Biochemist: The target is an iron chaperone from Allomuricauda, or possibly one domain of it.

Target sequence: MDKKKFKTVDAYFQSVPKHALERMEIIRKTLKEVAPLAEEVISYNMPALRYHGILMYYAAYEKHIGFYAVPSTHKNFSKELSSYKTGKGSVQFPHDQDFPLELIKRMAAFRYQEKLDEVSG

Starting minibinder, 76 residues: QSEIEEAYDIIAEEFKEEGKTIKLTKKEVIEYLEFYVEIFKKVFENASRKELIKKALERIMEIAAEEGLKFNFKDN

A model of the two together, with the target as the first chain:
Amino acid sequence: MDKKKFKTVDAYFQSVPKHALERMEIIRKTLKEVAPLAEEVISYNMPALRYHGILMYYAAYEKHIGFYAVPSTHKNFSKELSSYKTGKGSVQFPHDQDFPLELIKRMAAFRYQEKLDEVSG
Amino acid sequence: QSEIEEAYDIIAEEFKEEGKTIKLTKKEVIEYLEFYVEIFKKVFENASRKELIKKALERIMEIAAEEGLKFNFKDN
């Protein structure tokens, strides 16, 4: 899976392992609902949403889902992310822990609104 | 980390040469550099950290050109 190059988000999802598929499908649906003007793209070989630039990326890994909503978003939610492994604009959601869908939804909504504010100025 | 700070210096100098200011703090720009280093580590499995930082620098400059001053996500 890591070595395959995907041209579309649909193609990426055909290779998502079964243990991650349900959560990945929920994320995909949620992000499209939250950011209705965004389009799905593959960027750096993972699914992303784009609206006047990349909003966020997400990917399935063996033990976790990676969610990449850029540094400004992750700083805004730093307290709620404190129990997860994080980078400067990334967070890992382990498959063996509860799935924090409402947190993901709020992070995505924040990032989308941030971009809307930038382009509507 | 001198290499990441050198990348910041290059970004700052490019903005200065274009008569532009970076709305983000040095710390925030470095956070964006590290964010893309993390992403590129997944894509370029054999690249050194120095190579990944150079790619992240190039990505930051691309974003700045495409979005202008939208690089700062706290405008207004």

How does the binder sit?

Structural biologist: Its second helix lies across the target's Tyr44, Met46, Tyr57, Tyr68, Val70 and Pro71, with glutamates reaching target Lys75 and Ser90. A later binder loop approaches target Lys115 and Glu118. All structures and effects here come from computational prediction, not measurement. Each mutant is compared with the parent, the best design so far.

Biochemist: What do p.Lys42Gln and p.Phe73Pro do together?

Structural biologist: Binder Lys42 rests against target Tyr61, while Phe73, in the loop, grazes target Glu118. The pair is predicted to stabilize the complex, and this mutant becomes the parent. Gln42 keeps the contact and adds a hydrogen bond to Tyr61; Pro73 has no lasting partner. That bond may help, but neither change is tested alone.

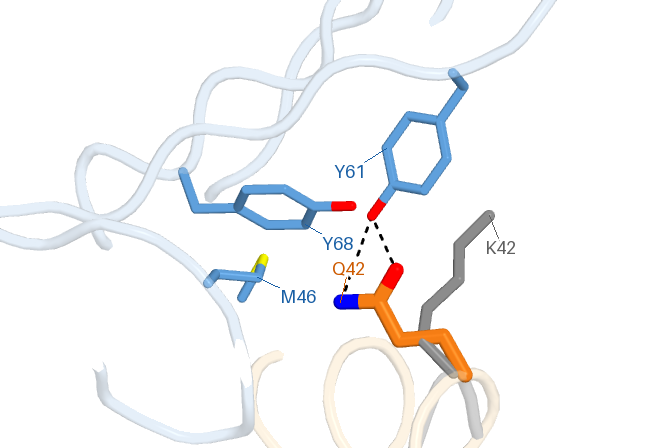
The change p.Lys42Gln, with the old side chain gray, the new one orange, and target Met46, Tyr61 and Tyr68 blue. Only one of the repeated predictions is pictured each time, with dashes for its possible hydrogen bonds; a bond that most other predictions lack is treated as absent in the text.

Biochemist: And p.Glu38Leu with p.Phe40Ala?

Structural biologist: On the second helix, Glu38 hydrogen-bonds to target Ser90, and Phe40 leans on target Tyr44. These changes are predicted to destabilize the complex. Leu38 meets target Tyr68 but cannot make the bond, Ala40 hardly reaches Tyr44, and hydrogen bonds to target Tyr44 and Tyr57 disappear elsewhere. Either change could be responsible.

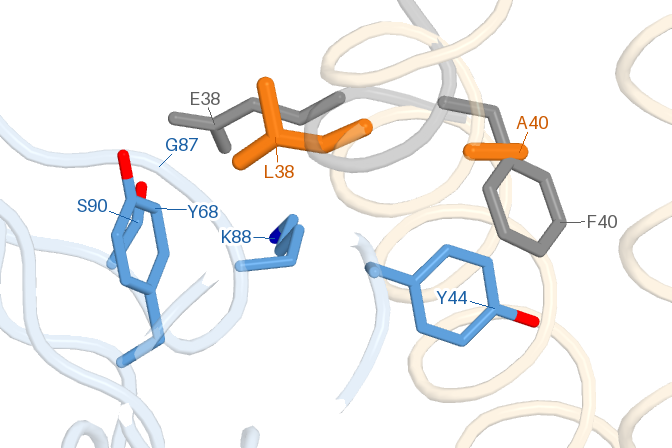
The changes p.Glu38Leu and p.Phe40Ala near target Tyr44, Tyr68 and Ser90.

Biochemist: What about p.Glu31Pro with p.Leu69Asp?

Structural biologist: Helical Glu31 touches target Pro71, and the loop's Leu69 touches target Glu118. The combination is predicted to destabilize the complex greatly. Both new residues make little contact, the binder shifts, and its Glu28 loses a salt bridge to target Lys75. Proline may distort the helix, or Glu118 may repel the aspartate.

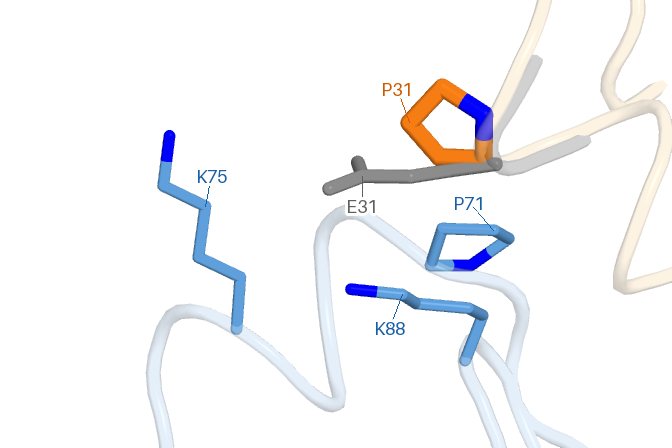
The change p.Glu31Pro beside target Pro71, Lys75 and Lys88.

Biochemist: What happens with p.Asn72Ser?

Structural biologist: Asn72, in the binder's loop, has no persistent target contact. Predicted stability is essentially unchanged, so the parent stays. Serine finds no partner either, which probably explains the indifference.

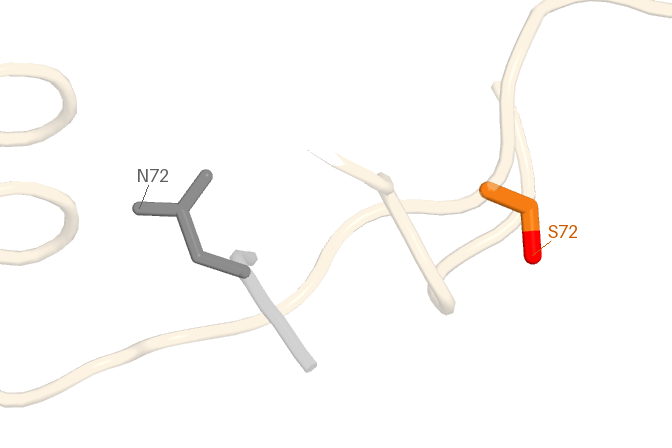
The change p.Asn72Ser, with the old binder overlaid on the new pose and no target residue close enough to draw.

Biochemist: And p.Glu28Arg?

Structural biologist: Glu28, on the second helix, forms that salt bridge with target Lys75. Arginine is predicted to destabilize the complex severely. Both Arg28 and binder Lys27 now sit near Lys75, so attraction has probably turned into repulsion.

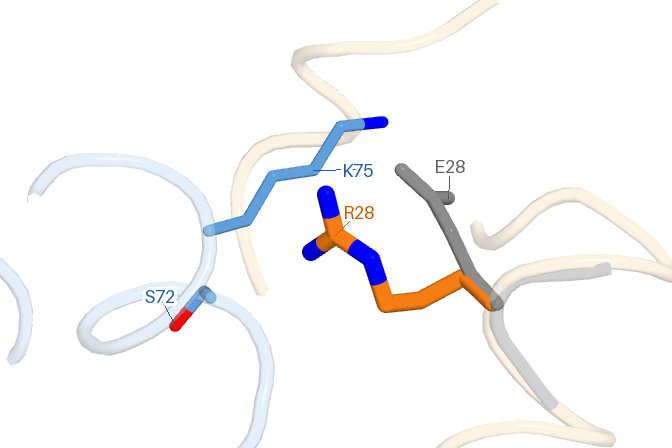
The change p.Glu28Arg beside target Ser72 and Lys75.

Biochemist: How about p.Phe35Thr with p.Phe40Trp?

Structural biologist: Binder Phe35 nestles among target Tyr57, Tyr68, Val70, Pro71 and Gly89; Phe40 meets target Tyr44. A large destabilization is predicted. The binder cannot be placed reliably, so its new contacts are unknown. Threonine may leave a hollow, or tryptophan may crowd its neighbors.

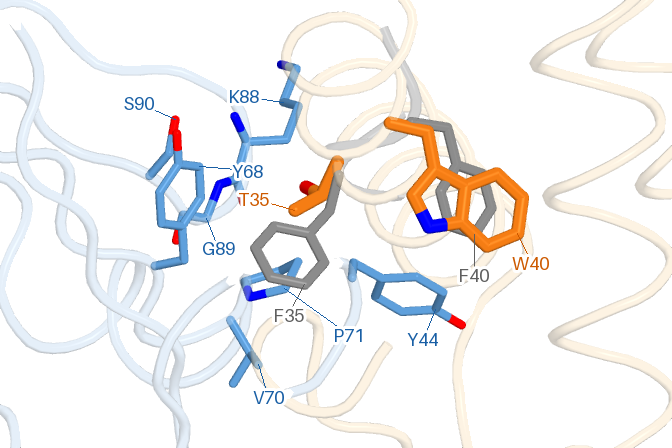
The changes p.Phe35Thr and p.Phe40Trp, overlaid on the parent's pose, near target Tyr44, Tyr68, Val70 and Pro71.

Biochemist: What does p.Glu38Ala do?

Structural biologist: It removes the binder carboxylate that bonds to target Ser90, and is predicted to destabilize the complex strongly. Ala38 holds no steady contact, suggesting that the bond matters. The earlier leucine may have compensated partly by touching target Tyr68, though that mutant carries another change.

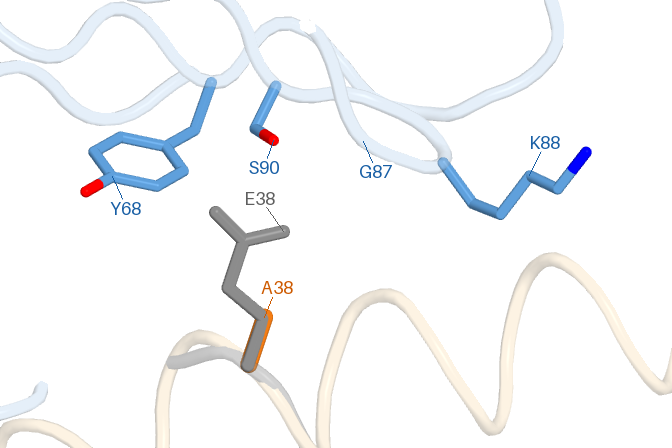
The change p.Glu38Ala near target Tyr68, Lys88 and Ser90.

Biochemist: And p.Phe40Ile?

Structural biologist: The binder's Phe40 ring lies against target Tyr44. Isoleucine is predicted to stabilize the complex and is carried forward. It keeps that contact, while Arg59 of the binder's third helix also settles against Tyr44, and binder Lys70 no longer sits near the like-charged target Arg111. A smaller hydrophobic side chain may let the helices fit better around the tyrosine.

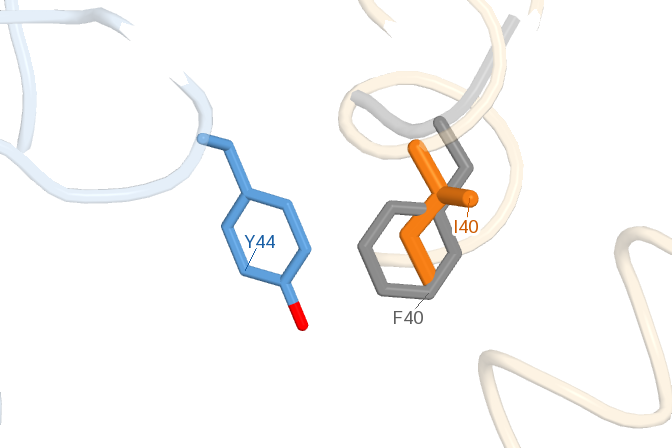
The change p.Phe40Ile beside target Tyr44.

Biochemist: What about p.Ile40Asn with p.Glu67Gln?

Structural biologist: Ile40 contacts target Tyr44; the loop's Glu67 touches target Gly53 and pairs with target Lys115. Together the changes are predicted to destabilize the complex. Asn40 still meets Tyr44, but Gln67 only brushes the target. The lost salt bridge could be the cost, as could placing a polar amide against the ring.

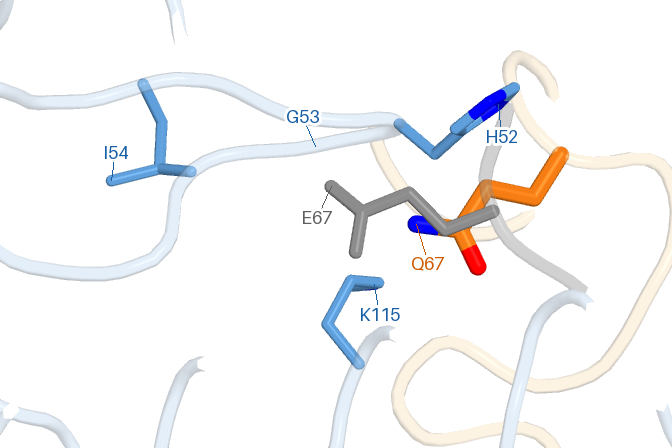
The change p.Glu67Gln near target His52, Gly53 and Lys115.

Biochemist: How does p.Tyr36Phe fare?

Structural biologist: Tyr36, on the second helix, lies against target Tyr44 and Tyr57 and hydrogen-bonds to the latter. Removing its hydroxyl is predicted to destabilize the complex. Phe36 retains only Tyr44, so losing touch with Tyr57 is a plausible cause.

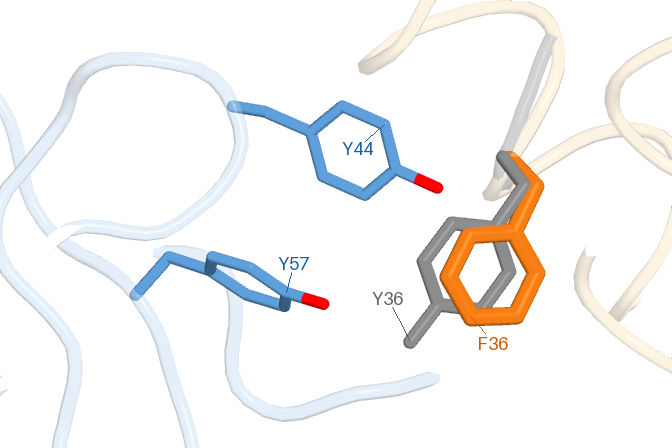
The change p.Tyr36Phe beside target Tyr44 and Tyr57.

Biochemist: And p.Tyr36Trp?

Structural biologist: This replaces the same tyrosine against target Tyr44 and Tyr57. The complex is predicted to be about as stable as before, and the parent is retained. Tryptophan reaches both rings without the hydrogen bond, suggesting that broader packing can substitute for it.

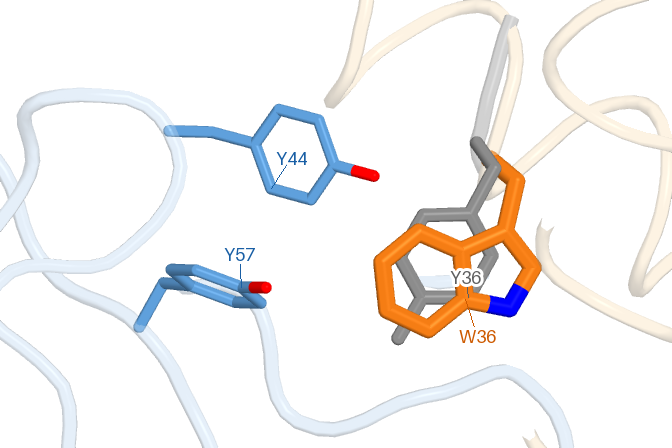
The change p.Tyr36Trp beside target Tyr44 and Tyr57.

Biochemist: What does p.Glu28Leu do?

Structural biologist: It replaces the acidic partner of target Lys75 and is predicted to destabilize the complex. Leu28 merely skims target Pro71, Ser72 and Lys75, and binder Lys27 again lies near that lysine. The penalty is milder than with arginine, probably because leucine adds no positive charge.

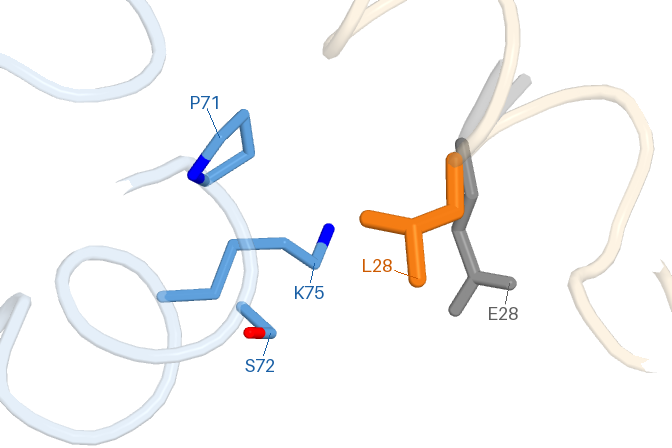
The change p.Glu28Leu near target Pro71, Ser72 and Lys75.

Biochemist: And p.Glu28Ile?

Structural biologist: Again the parent's glutamate pairs with target Lys75, and the change is predicted to destabilize the complex. Ile28 makes no lasting contact, and binder Tyr32 loses a hydrogen bond to target Ser72. All three replacements point to a need for negative charge here.

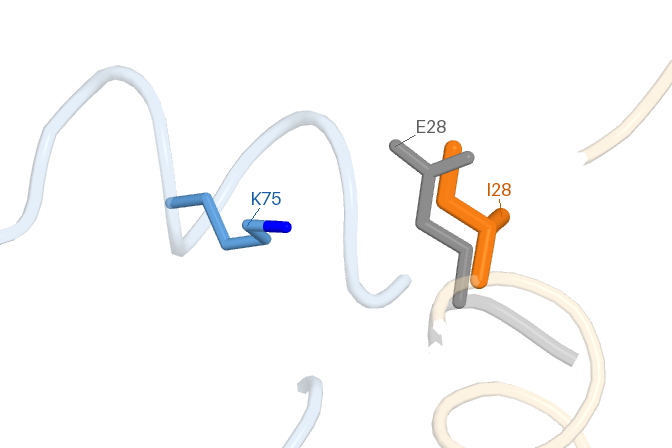
The change p.Glu28Ile near target Lys75.

Biochemist: What about p.Tyr32Met with p.Gln42Tyr?

Structural biologist: Binder Tyr32 covers target Val70 and Pro71 and bonds to Ser72; in this parent, Gln42 bonds to target Tyr61 and Tyr68. The pair is predicted to destabilize the complex. Met32 keeps only Pro71, and Tyr42 touches both tyrosines without bonding. Lost hydrogen bonds at either site may explain it.

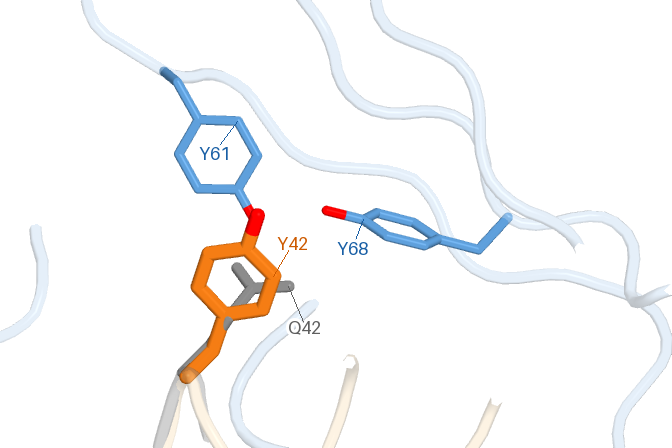
The change p.Gln42Tyr beside target Tyr61 and Tyr68.

Biochemist: How does p.Leu69Asn fare?

Structural biologist: In this parent's loop, Leu69 has no steady target partner. Asparagine is predicted to stabilize the complex, giving a new parent. Asn69 only grazes target Lys115 and Glu118, but binder Gly68 gains a backbone hydrogen bond to Lys115, and binder Lys70 a salt bridge to target Glu114. The loop probably settles more favorably, outweighing losses that include binder Tyr36's bond to target Tyr57.

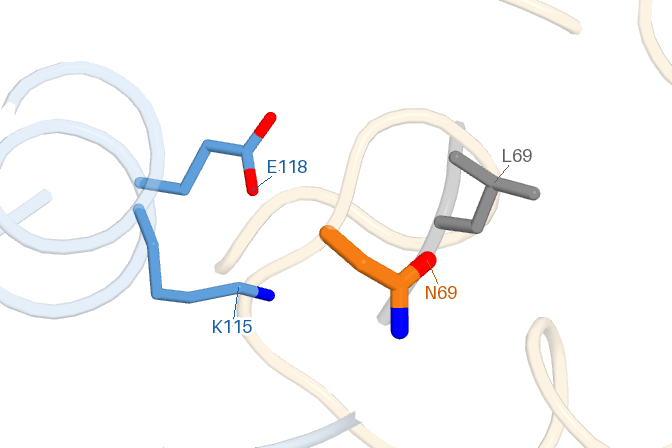
The change p.Leu69Asn near target Lys115 and Glu118.

Biochemist: And p.Ile39Phe?

Structural biologist: Ile39, on the second helix, sits among target Tyr44, Met46, Tyr57 and Tyr68. Phenylalanine is predicted to destabilize the complex sharply. It touches the same residues, so the contacts alone do not explain this; the ring may be too bulky.

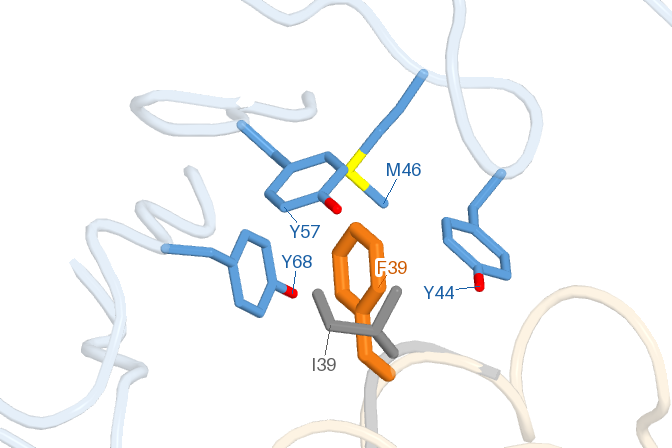
The change p.Ile39Phe among target Tyr44, Met46, Tyr57 and Tyr68.

Biochemist: Which design is best overall?

Structural biologist: The one carrying p.Phe40Ile, p.Lys42Gln, p.Leu69Asn and p.Phe73Pro. Its interface is modelled with confidence, and its complex is predicted to be far more stable than the starting one.

Its sequence is: QSEIEEAYDIIAEEFKEEGKTIKLTKKEVIEYLEFYVEIIKQVFENASRKELIKKALERIMEIAAEEGNKFNPKDN

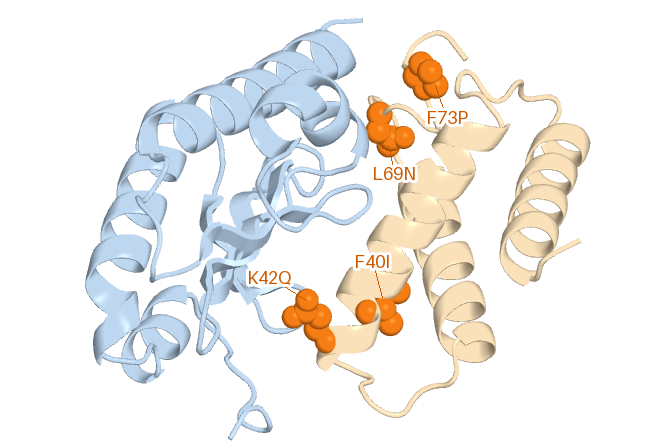
The final complex, with the target pale blue, the binder pale orange, and side chains that differ from the start as orange spheres.

Biochemist: So what does this target want from a binder?

Structural biologist: The predictions favor a helix with a closely fitted hydrophobic center: Phe35 and Ile39 against the target's tyrosine-rich patch, Ile40 beside target Tyr44, and tyrosine or tryptophan at position 36. Around it they favor polar partners, especially Glu28 for target Lys75 and Glu38 for target Ser90. Binder Tyr32 and Gln42 add hydrogen bonds, though, like Phe35, neither is changed alone. In the loop, Asn69 appears to help its neighbors engage target Glu114 and Lys115.

They disfavor positive or hydrophobic residues at binder position 28, alanine at 38, and phenylalanine at 36 or 39. On the weaker evidence of paired changes, they also argue against proline within the helix and a small side chain at 35.